A Nanobody on the Helical Face of CbpM

The target is the chaperone modulatory protein CbpM from an alphaproteobacterium, a member of a family known for regulating the DnaJ-like co-chaperone CbpA. The site is built mostly from helices, and it poses a mixed chemical problem. Acidic residues E51, E55 and E59 line one part, with the aromatic F60 nearby. Basic residues R81 and R85 mark another. Between them lies a greasier patch that includes I45, A48, L52, I74 and M77. A binder has to satisfy charge of both signs while covering nonpolar surface.

Target sequence: MTDRYTEDQAVAAIARLTRTRITAFVEAEVVTPERSETGYMFRQIDLARMELLCELCEEFGLADDALGVVIGLIDQMHGLRGELRAVLAAIENEPAEVRARIAFALRAARNS

The binder is a nanobody, whose three loops, CDR1, CDR2 and CDR3, make most of the contacts. Residues in both chains are numbered sequentially along the sequences shown.

Starting nanobody: EVQLVESGGGLVQAGGSLRLSCVASGIPLSVLYNAWYRQPPGNERDWVATILLRGTNYADSVKGRFTVSRDNAKNTLYLQMNSLEPEDTATYYCWDFFEEIWGQGTLVTVSS

In silico complex, binder last:
């Protein structure tokens, strides 16, 4: 299973993506692919971000500065989810009675 | 625990139809971006279809035959596959944008 894609593979997979658009996305720092001897290597999330950016430009008419804001908000969401996963992992390491008290407190907080 | 579970695969004759489902648990599906990929036996994983807020995109090889859809109330992504060909034989995967995870896959075999 491949988790890395070349620039050629990205252009083939994303209908509205061109090499010119890739350069613009990288220069604007809305995607940060790895560099290799033959060019950029993209992760699956990079392909998804570029496909989403193409839709935002083409279908919604968002300008470049608005795209940066949207990507910044998406990055904050990824960060918050990462922090939540770390907290949940720490809770899973606790004894059952501690986990039960936390679950009870969470239900109480949600009901107030 | 965050999981994606694909289902609906099986053996079908050429010209037949199948509908695949991908159910997300532990998270809501993102309305921004959902995608199907497939991995033919002995080959790399290929993009199949994407559903975004407004639009859908399809690989040229499946355009007109496959339809991606989403039911947010059921937290489920669908792939309707019509006019199946032996070349469509693959394990089909869905991918989650925010968690950056794959499901376990569902095998589709198209016999001539």
């Amino acid at each position: 299973m491949t988790d890395r894609y070349t620039e050629d593979q990205a252009v083939a997979a994303i209908a509205r993506l061109t090499r010119t658009r890739i350069t613009a996305f990288v220069e604007a720092e809305v995607v940060t692919p790895e560099r290799s001897e033959t060019g950029y290597m993209f992760r699956q999330i990079d392909l998804a971000r570029m496909e989403l950016l193409c839709e935002l430009c083409e279908e919604f008419g968002l300008a470049d500065d608005a795209l940066g804001v949207v990507i910044g908000l998406i990055d904050q969401m990824h960060g918050l989810r990462g922090e939540l996963r770390a907290v949940l992992a720490a809770i899973e390491n606790e004894p059952a009675e501690v986990r039960a008290r936390i679950a009870f407190a969470l239900r109480a907080a949600r009901n107030s | 625990e965050v999981q994606l579970v694909e289902s609906g695969g099986g053996l079908v004759q050429a010209g037949g139809s199948l509908r695949l489902s991908c159910v997300a648990s532990g998270i809501p599906l993102s309305v921004l971006y959902n995608a199907w990929y497939r991995q033919p036996p002995g080959n790399e994983r290929d993009w199949v279809a994407t559903i975004l807020l407004r639009g859908t995109n399809y690989a040229d090889s499946v355009k007109g035959r496959f339809t991606v859809s989403r039911d947010n109330a059921k937290n489920t992504l669908y792939l309707q596959m019509n006019s199946l060909e032996p070349e469509d034989t693959a394990t089909y995967y869905c991918w989650d944008f925010f968690e950056e995870i794959w499901g376990q896959g569902t095998l589709v075999t198209v016999s001539s």

Every structure and every outcome below is computed, and no binding has been measured. Each round applies its mutations together to the template, meaning the best design so far.

Round 1. The mutations are T to I at position 50 and N to E at position 57, both in CDR2. In the template, T50 hydrogen-bonds to the target's E51 and packs against it, and N57 hydrogen-bonds to the same glutamate. Binding of the double mutant is predicted to be far worse than that of the template, which stays unchanged. The model settles on no reliable placement for the new side chains. A likely reason is that isoleucine cannot hydrogen-bond through its side chain, while a glutamate at 57 would bring negative charge towards E51.

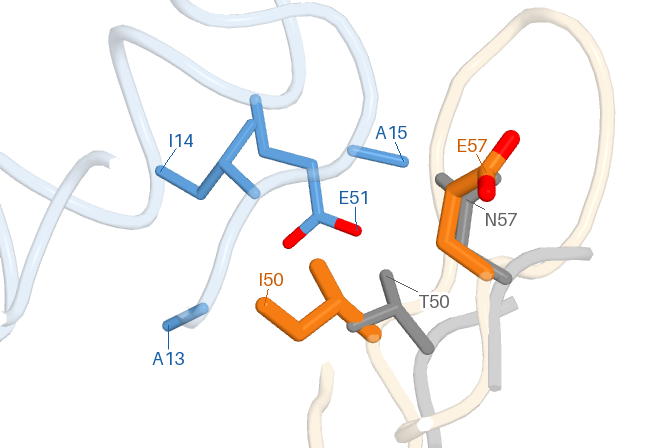
T50I and N57E laid onto the earlier design's pose, near target residues A13, I14, A15 and E51; the old side chains are gray, the new ones orange and the target's residues blue. In every panel, a dashed line is a polar contact in that particular model; the text counts only contacts that most of the models share.

Round 2. Here L becomes R at position 53 in CDR2, and E becomes Y at position 99 in CDR3. L53 packs on the target's F60, and E99 forms salt bridges with the target's R81 and R85. The variant's predicted grip on the target is much looser than before, and the template is kept. No dependable pose emerges, so the new contacts are unknown. The plainest inference is that tyrosine, being uncharged, cannot replace the salt bridges to the two arginines, though the change at 53 may contribute.

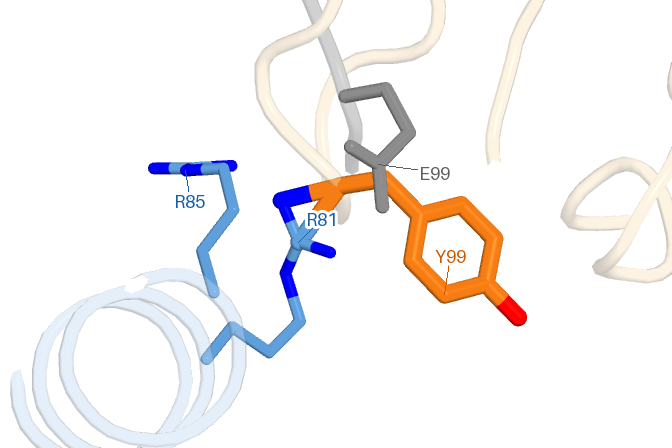
E99Y beside target residues R81 and R85.

Round 3. T to D at position 50 is combined with L to F at position 52, again in CDR2. T50 touches the target's E51 by hydrogen bond and packing, while L52 packs on the target's L52 and E55. The binder bearing T50D and L52F is predicted to underperform the template by a wide margin, so neither mutation is carried forward. The modelled interface is not trustworthy enough to read contacts from. Aspartate at 50 would probably face repulsion from E51, but the effect of the phenylalanine cannot be separated.

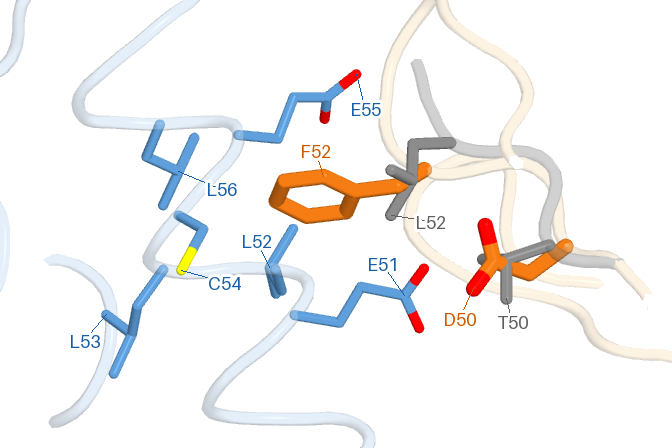
T50D and L52F laid onto the earlier design's pose, near target residues E51, L52 and E55.

Round 4. L to Y at position 52 in CDR2 joins W to L at position 95 in CDR3. The binder's L52 packs on the target's L52 and E55; W95 lies across the target's Q44, I45 and A48. With both mutations, the binder likely ranks far below the template, which remains in place. Once more the model gives no firm placement. Leucine is smaller than tryptophan and has no aromatic ring, so it may cover the Q44, I45 and A48 surface less well, but the round does not isolate that loss from the change at 52.

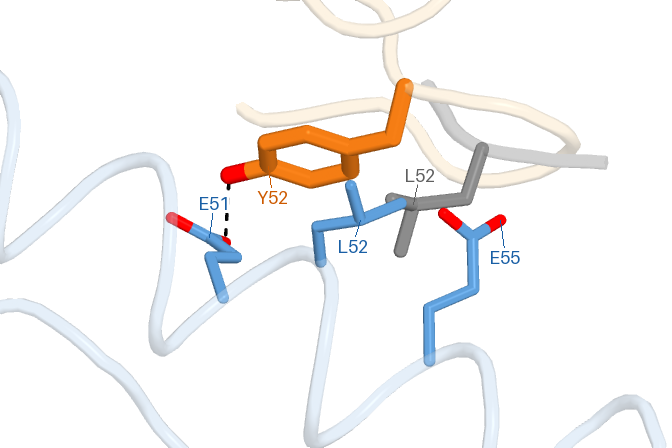
L52Y beside target residues E51, L52 and E55.

Round 5. Y to K at position 33 in CDR1 is paired with T to S at position 50. Y33 packs on the target's A48 and E51 and hydrogen-bonds to E51, which T50 also contacts. Binding of this variant is predicted to be far worse than that of the template, and the template does not change. The new side chains have no confidently modelled position. Charge alone would not predict this, since lysine is opposite in sign to E51; the loss of tyrosine's aromatic ring is one possible cause.

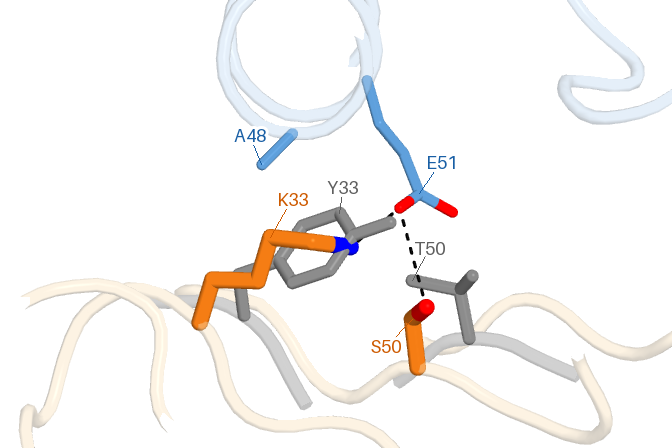
Y33K and T50S near target residues A48 and E51.

Round 6. The mutations are L to N at position 53 and F to Y at position 98 in CDR3. L53 packs on the target's F60. F98 packs on M77, H78 and R81, and its backbone hydrogen-bonds to H78. The variant's predicted grip is about as tight as before, so the template stays. N53 gives up F60, but its backbone now hydrogen-bonds to E55. Y98 keeps M77 and R81 and loses H78, whose hydrogen bond passes to the backbone of F97. L32 also leaves I74, and F97 no longer packs on R49. Gains and losses seem roughly to cancel.

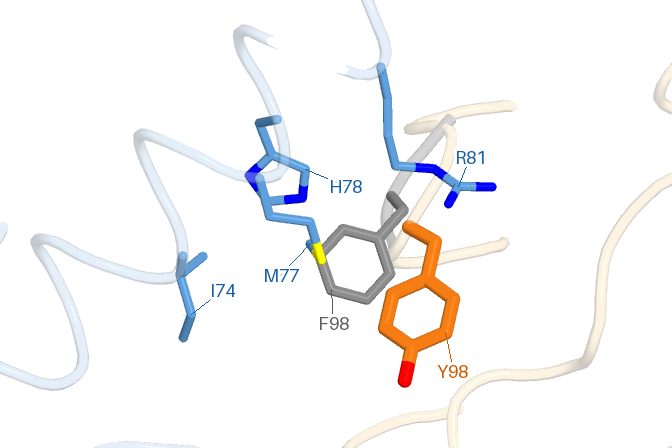
F98Y among target residues I74, M77, H78 and R81.

Round 7. Y to W at position 33 accompanies F to V at position 97 in CDR3. Y33 holds the target's A48 and E51, as described earlier, and F97 packs on the target's I45, A48, R49 and I74. The binder bearing Y33W and F97V is predicted to underperform the template, and it is set aside. No reliable contacts can be assigned to either new residue. Valine is smaller than phenylalanine and lacks its ring, so weaker coverage of the greasy patch is a reasonable guess, with the part played by tryptophan unresolved.

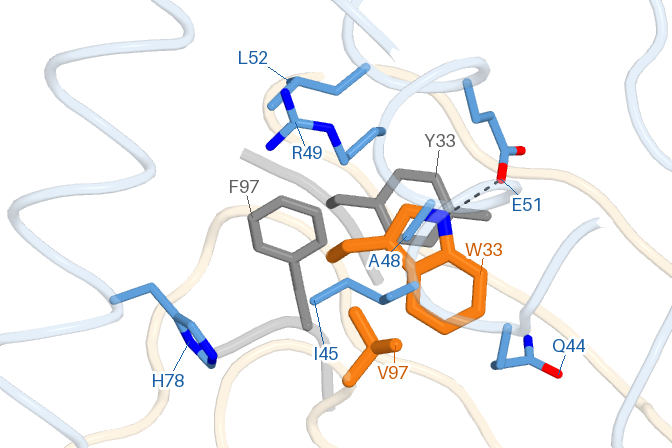
Y33W and F97V near target residues I45, A48, R49 and E51.

Round 8. F becomes M at position 98, and E becomes D at position 99. F98 packs on the target's M77, H78 and R81, with a backbone hydrogen bond to H78; E99 bridges to R81 and R85. With F98M and E99D, the binder likely ranks above the template, and it becomes the new template. M98 retains every contact of F98. D99 keeps both salt bridges and also packs on R85, while the binder's I27 newly reaches L84, R85 and L88. W47 loses A13, and T50 loses E51. The added contacts around R85 may explain the gain, though the two mutations cannot be ranked against each other.

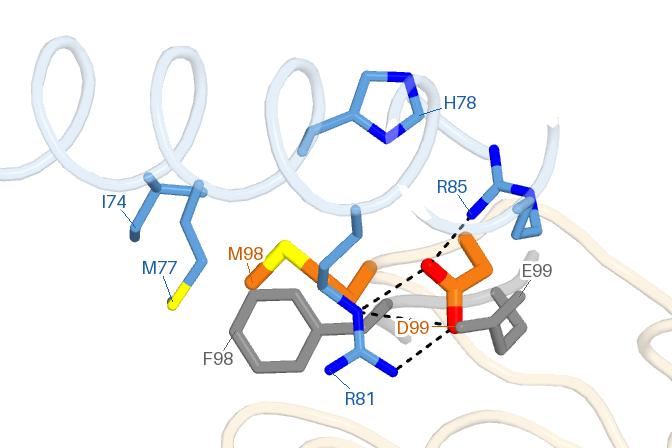
F98M and E99D near target residues M77, H78, R81 and R85.

Round 9. On the updated template, Y to H at position 33 is combined with G to R at position 55 in CDR2. Y33 packs on the target's A48 and E51 and hydrogen-bonds to E51; G55 offers a backbone hydrogen bond to the target's E55. Binding is predicted to be on par with that of the template, which is retained. H33 preserves all of the tyrosine's contacts. R55 keeps the backbone bond, packs on R16 and E59 and forms a salt bridge with E58, but it also sits close to the like-charged R16. That repulsion may offset the new salt bridge.

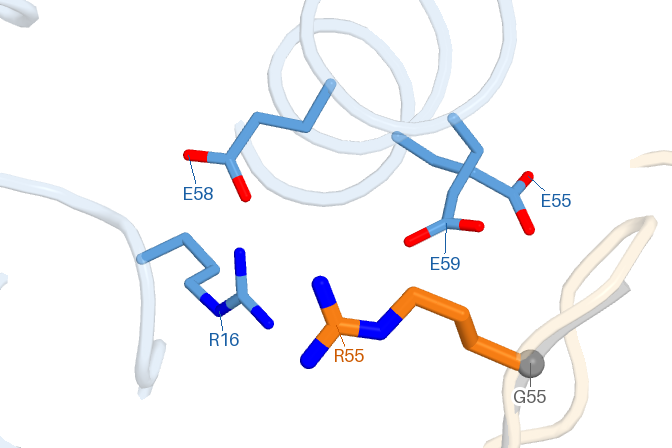
G55R near target residues R16, E55, E58 and E59.

Round 10. L to M at position 52 comes with E to D at position 100 in CDR3. The binder's L52 packs on the target's E51, L52 and E55, and E100 packs on I45 and H78. The variant's grip on the target is predicted to be tighter than before, and both mutations enter the template. M52 still packs on E51 and E55 but not on the target's L52. D100 keeps only I45, and N57 loses its hydrogen bond to E51. The listed contacts shrink rather than grow, so they do not explain the improvement.

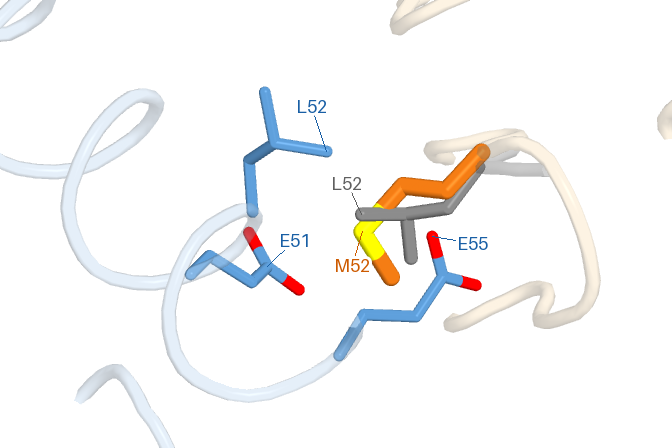
L52M near target residues E51, L52 and E55.

Round 11. Two positions return to earlier residues: M to L at position 52 and D to E at position 99. M52 packs on the target's E51 and E55, while D99 both packs on and forms salt bridges with R81 and R85. The binder bearing these reversions is predicted to fall far short of the template, which holds. L52 regains the target's L52 and loses E51. E99 keeps its salt bridges but not its packing on the arginines, and I27 loses L84 and L88. N57 recovers its bond to E51. The looser packing near the arginines is a plausible contributor.

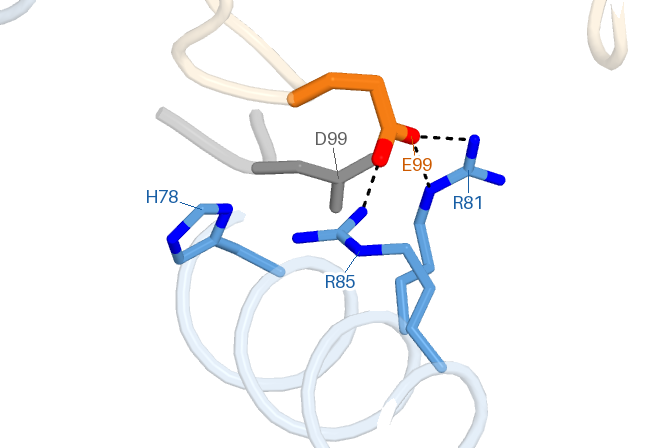
D99E near target residues H78, R81 and R85.

Round 12. L to K at position 53 is joined by N to Y at position 57. L53 packs on the target's F60 and makes a backbone hydrogen bond to E55; N57 has only marginal contact with E51. With L53K and N57Y, the binder likely ranks far below the template, and neither is adopted. K53 finds no lasting partner on the target, and Y57 only grazes E51 and E55. The backbone bond from G55 to E55 disappears too, while M52 and F97 gain packing on L52 and I74. CDR2 appears to lose much of its hold on E55, which may outweigh those gains.

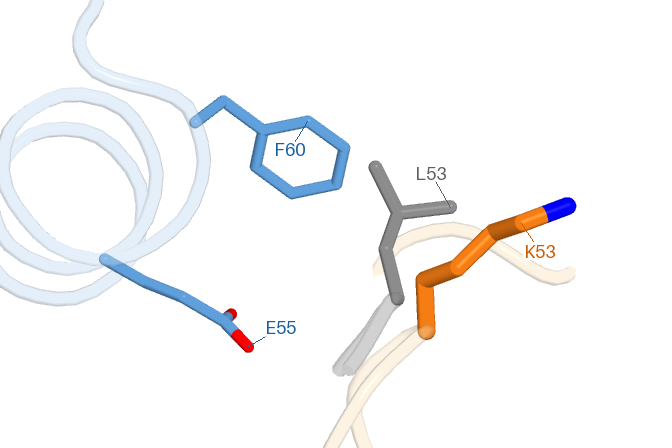
L53K near target residues E55 and F60.

Round 13. G to S at position 55 is combined with F to Y at position 97. G55 makes a backbone hydrogen bond to the target's E55, and F97 packs on the target's I45, A48, R49 and L52. Binding of this variant is predicted to be better than that of the template, so it takes over that role. S55 hydrogen-bonds to E55 through its side chain instead. Y97 keeps all the packing and adds a hydrogen bond to R49. N57 again bonds to E51, and E44 to the backbone of T2. Tyrosine probably suits this spot by pairing an aromatic ring with a polar group, though serine may share the credit.

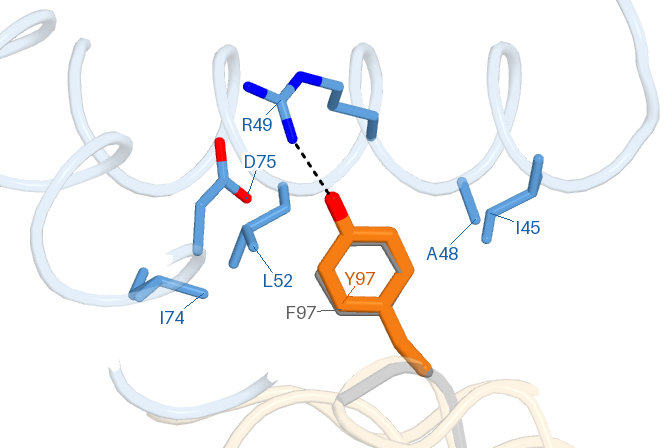
F97Y near target residues I45, A48, R49 and L52.

Round 14. L to Y at position 32 in CDR1 accompanies D to Q at position 99. L32 packs on the target's L52 and I74, and D99 packs on and bridges to R81 and R85. The variant's grip is predicted to be much looser than before, and the template stands. Y32 keeps its contacts and adds M77, but Q99 retains only a backbone hydrogen bond to R85. The binder's E1 now lies near the like-charged E92, and W95 loses Q44. The likeliest reason is the missing negative charge at 99, since glutamine is neutral.

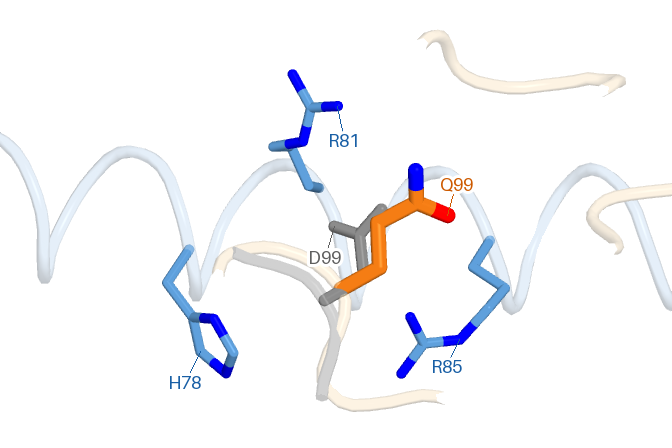
D99Q near target residues H78, R81 and R85.

Round 15. R to T at position 54 is paired with S to K at position 55, both in CDR2. R54 makes a backbone hydrogen bond to the target's E55, reaches the backbone of E59 with its side chain, and packs on E59 and F60. S55 hydrogen-bonds to E55. The binder bearing R54T and S55K is predicted to underperform the template, which is kept. T54 holds E55 and F60 but loses E59. K55 forms a salt bridge with E59 yet sits close to R16. Repulsion there may blunt the benefit of the new bridge.

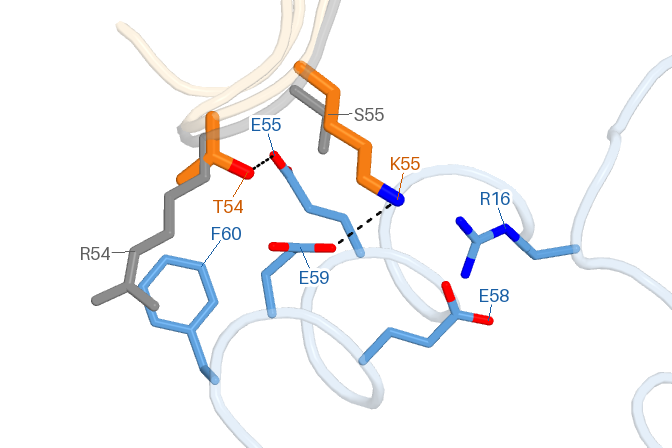
R54T and S55K near target residues R16, E55, E59 and F60.

Round 16. S to P at position 55 is tested with W to L at position 95. S55 hydrogen-bonds to the target's E55, and W95 packs on Q44, I45 and A48. With these mutations, the binder likely ranks far below the template, and both are dropped. The model cannot place the altered residues with confidence. Proline's side chain has no group to hydrogen-bond with E55, and leucine offers less surface than tryptophan; either loss could matter, and the round does not separate them.

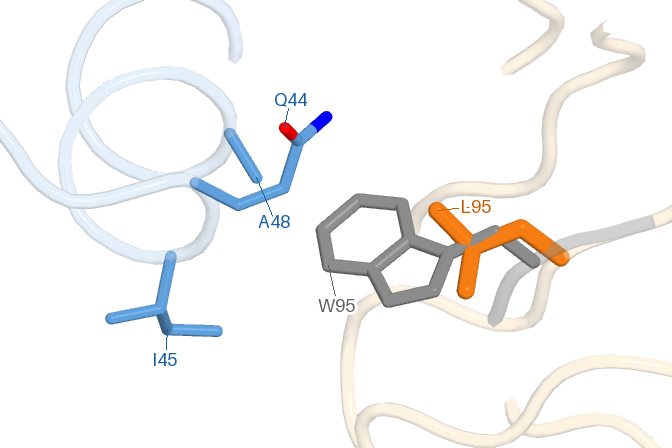
W95L near target residues Q44, I45 and A48.

Round 17. M to R at position 52 is combined with R to S at position 54. M52 packs on the target's E51 and E55; R54 contacts E55, E59 and F60. Binding is predicted to be far worse than that of the template, which is again unchanged. R52 does form salt bridges with E51 and E55, and S54 keeps E55 and F60. However, S54 loses E59, L53 lets go of both E55 and F60, and N57 loses E51. The new charge pairs apparently do not compensate for the disrupted contacts across CDR2.

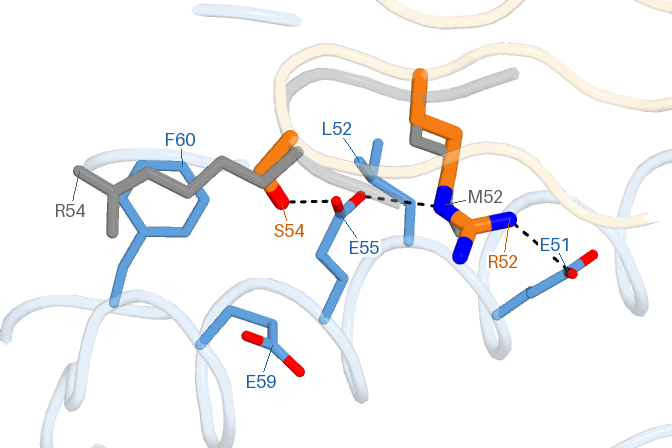
M52R and R54S near target residues E51, E55, E59 and F60.

The best design overall is the template set in round 13. It differs from the start by L52M, G55S, F97Y, F98M, E99D and E100D, and it is predicted to bind far better than the starting nanobody.

Final nanobody: EVQLVESGGGLVQAGGSLRLSCVASGIPLSVLYNAWYRQPPGNERDWVATIMLRSTNYADSVKGRFTVSRDNAKNTLYLQMNSLEPEDTATYYCWDYMDDIWGQGTLVTVSS

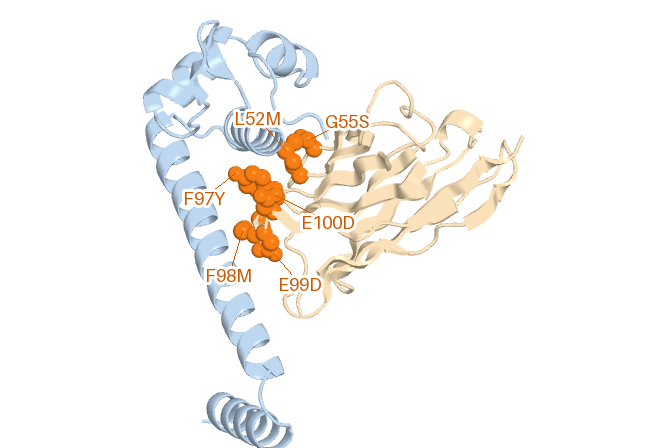
The whole final complex, with the target in pale blue, the binder in pale orange and the side chains that differ from the start as orange spheres.

What this target wants, as far as the predictions go, is a binder that matches its charges without giving up its packing. Position 99 should carry a negative charge for R81 and R85. Aspartate is favored over glutamate, and the neutral replacements came out far worse, although always alongside a second mutation. Position 97 favors an aromatic side chain over the greasy patch, with tyrosine adding a bond to R49. At 98, methionine appears in an improved design, and tyrosine is tolerated. Tryptophan at 95 looks worth keeping, since both pairs containing leucine there fared badly.

Around the acidic residues, the predictions favor modest, well-fitted side chains over added charge. Methionine at 52 and serine at 55 belong to improved designs; arginine at 52 and lysine at 55 formed salt bridges in designs that still ranked lower, and arginine at 55 brought no gain. Position 33 tolerates histidine in place of tyrosine, but lysine and tryptophan appeared only in weaker pairs. Keeping T50, L53 and R54 is the cautious choice, although asparagine at 53 was neutral in its pair. What to avoid is negative charge facing E51, loss of the acid at 99, and a new salt bridge bought at the expense of neighboring contacts. Because the mutations came in pairs, these remain leanings rather than rules.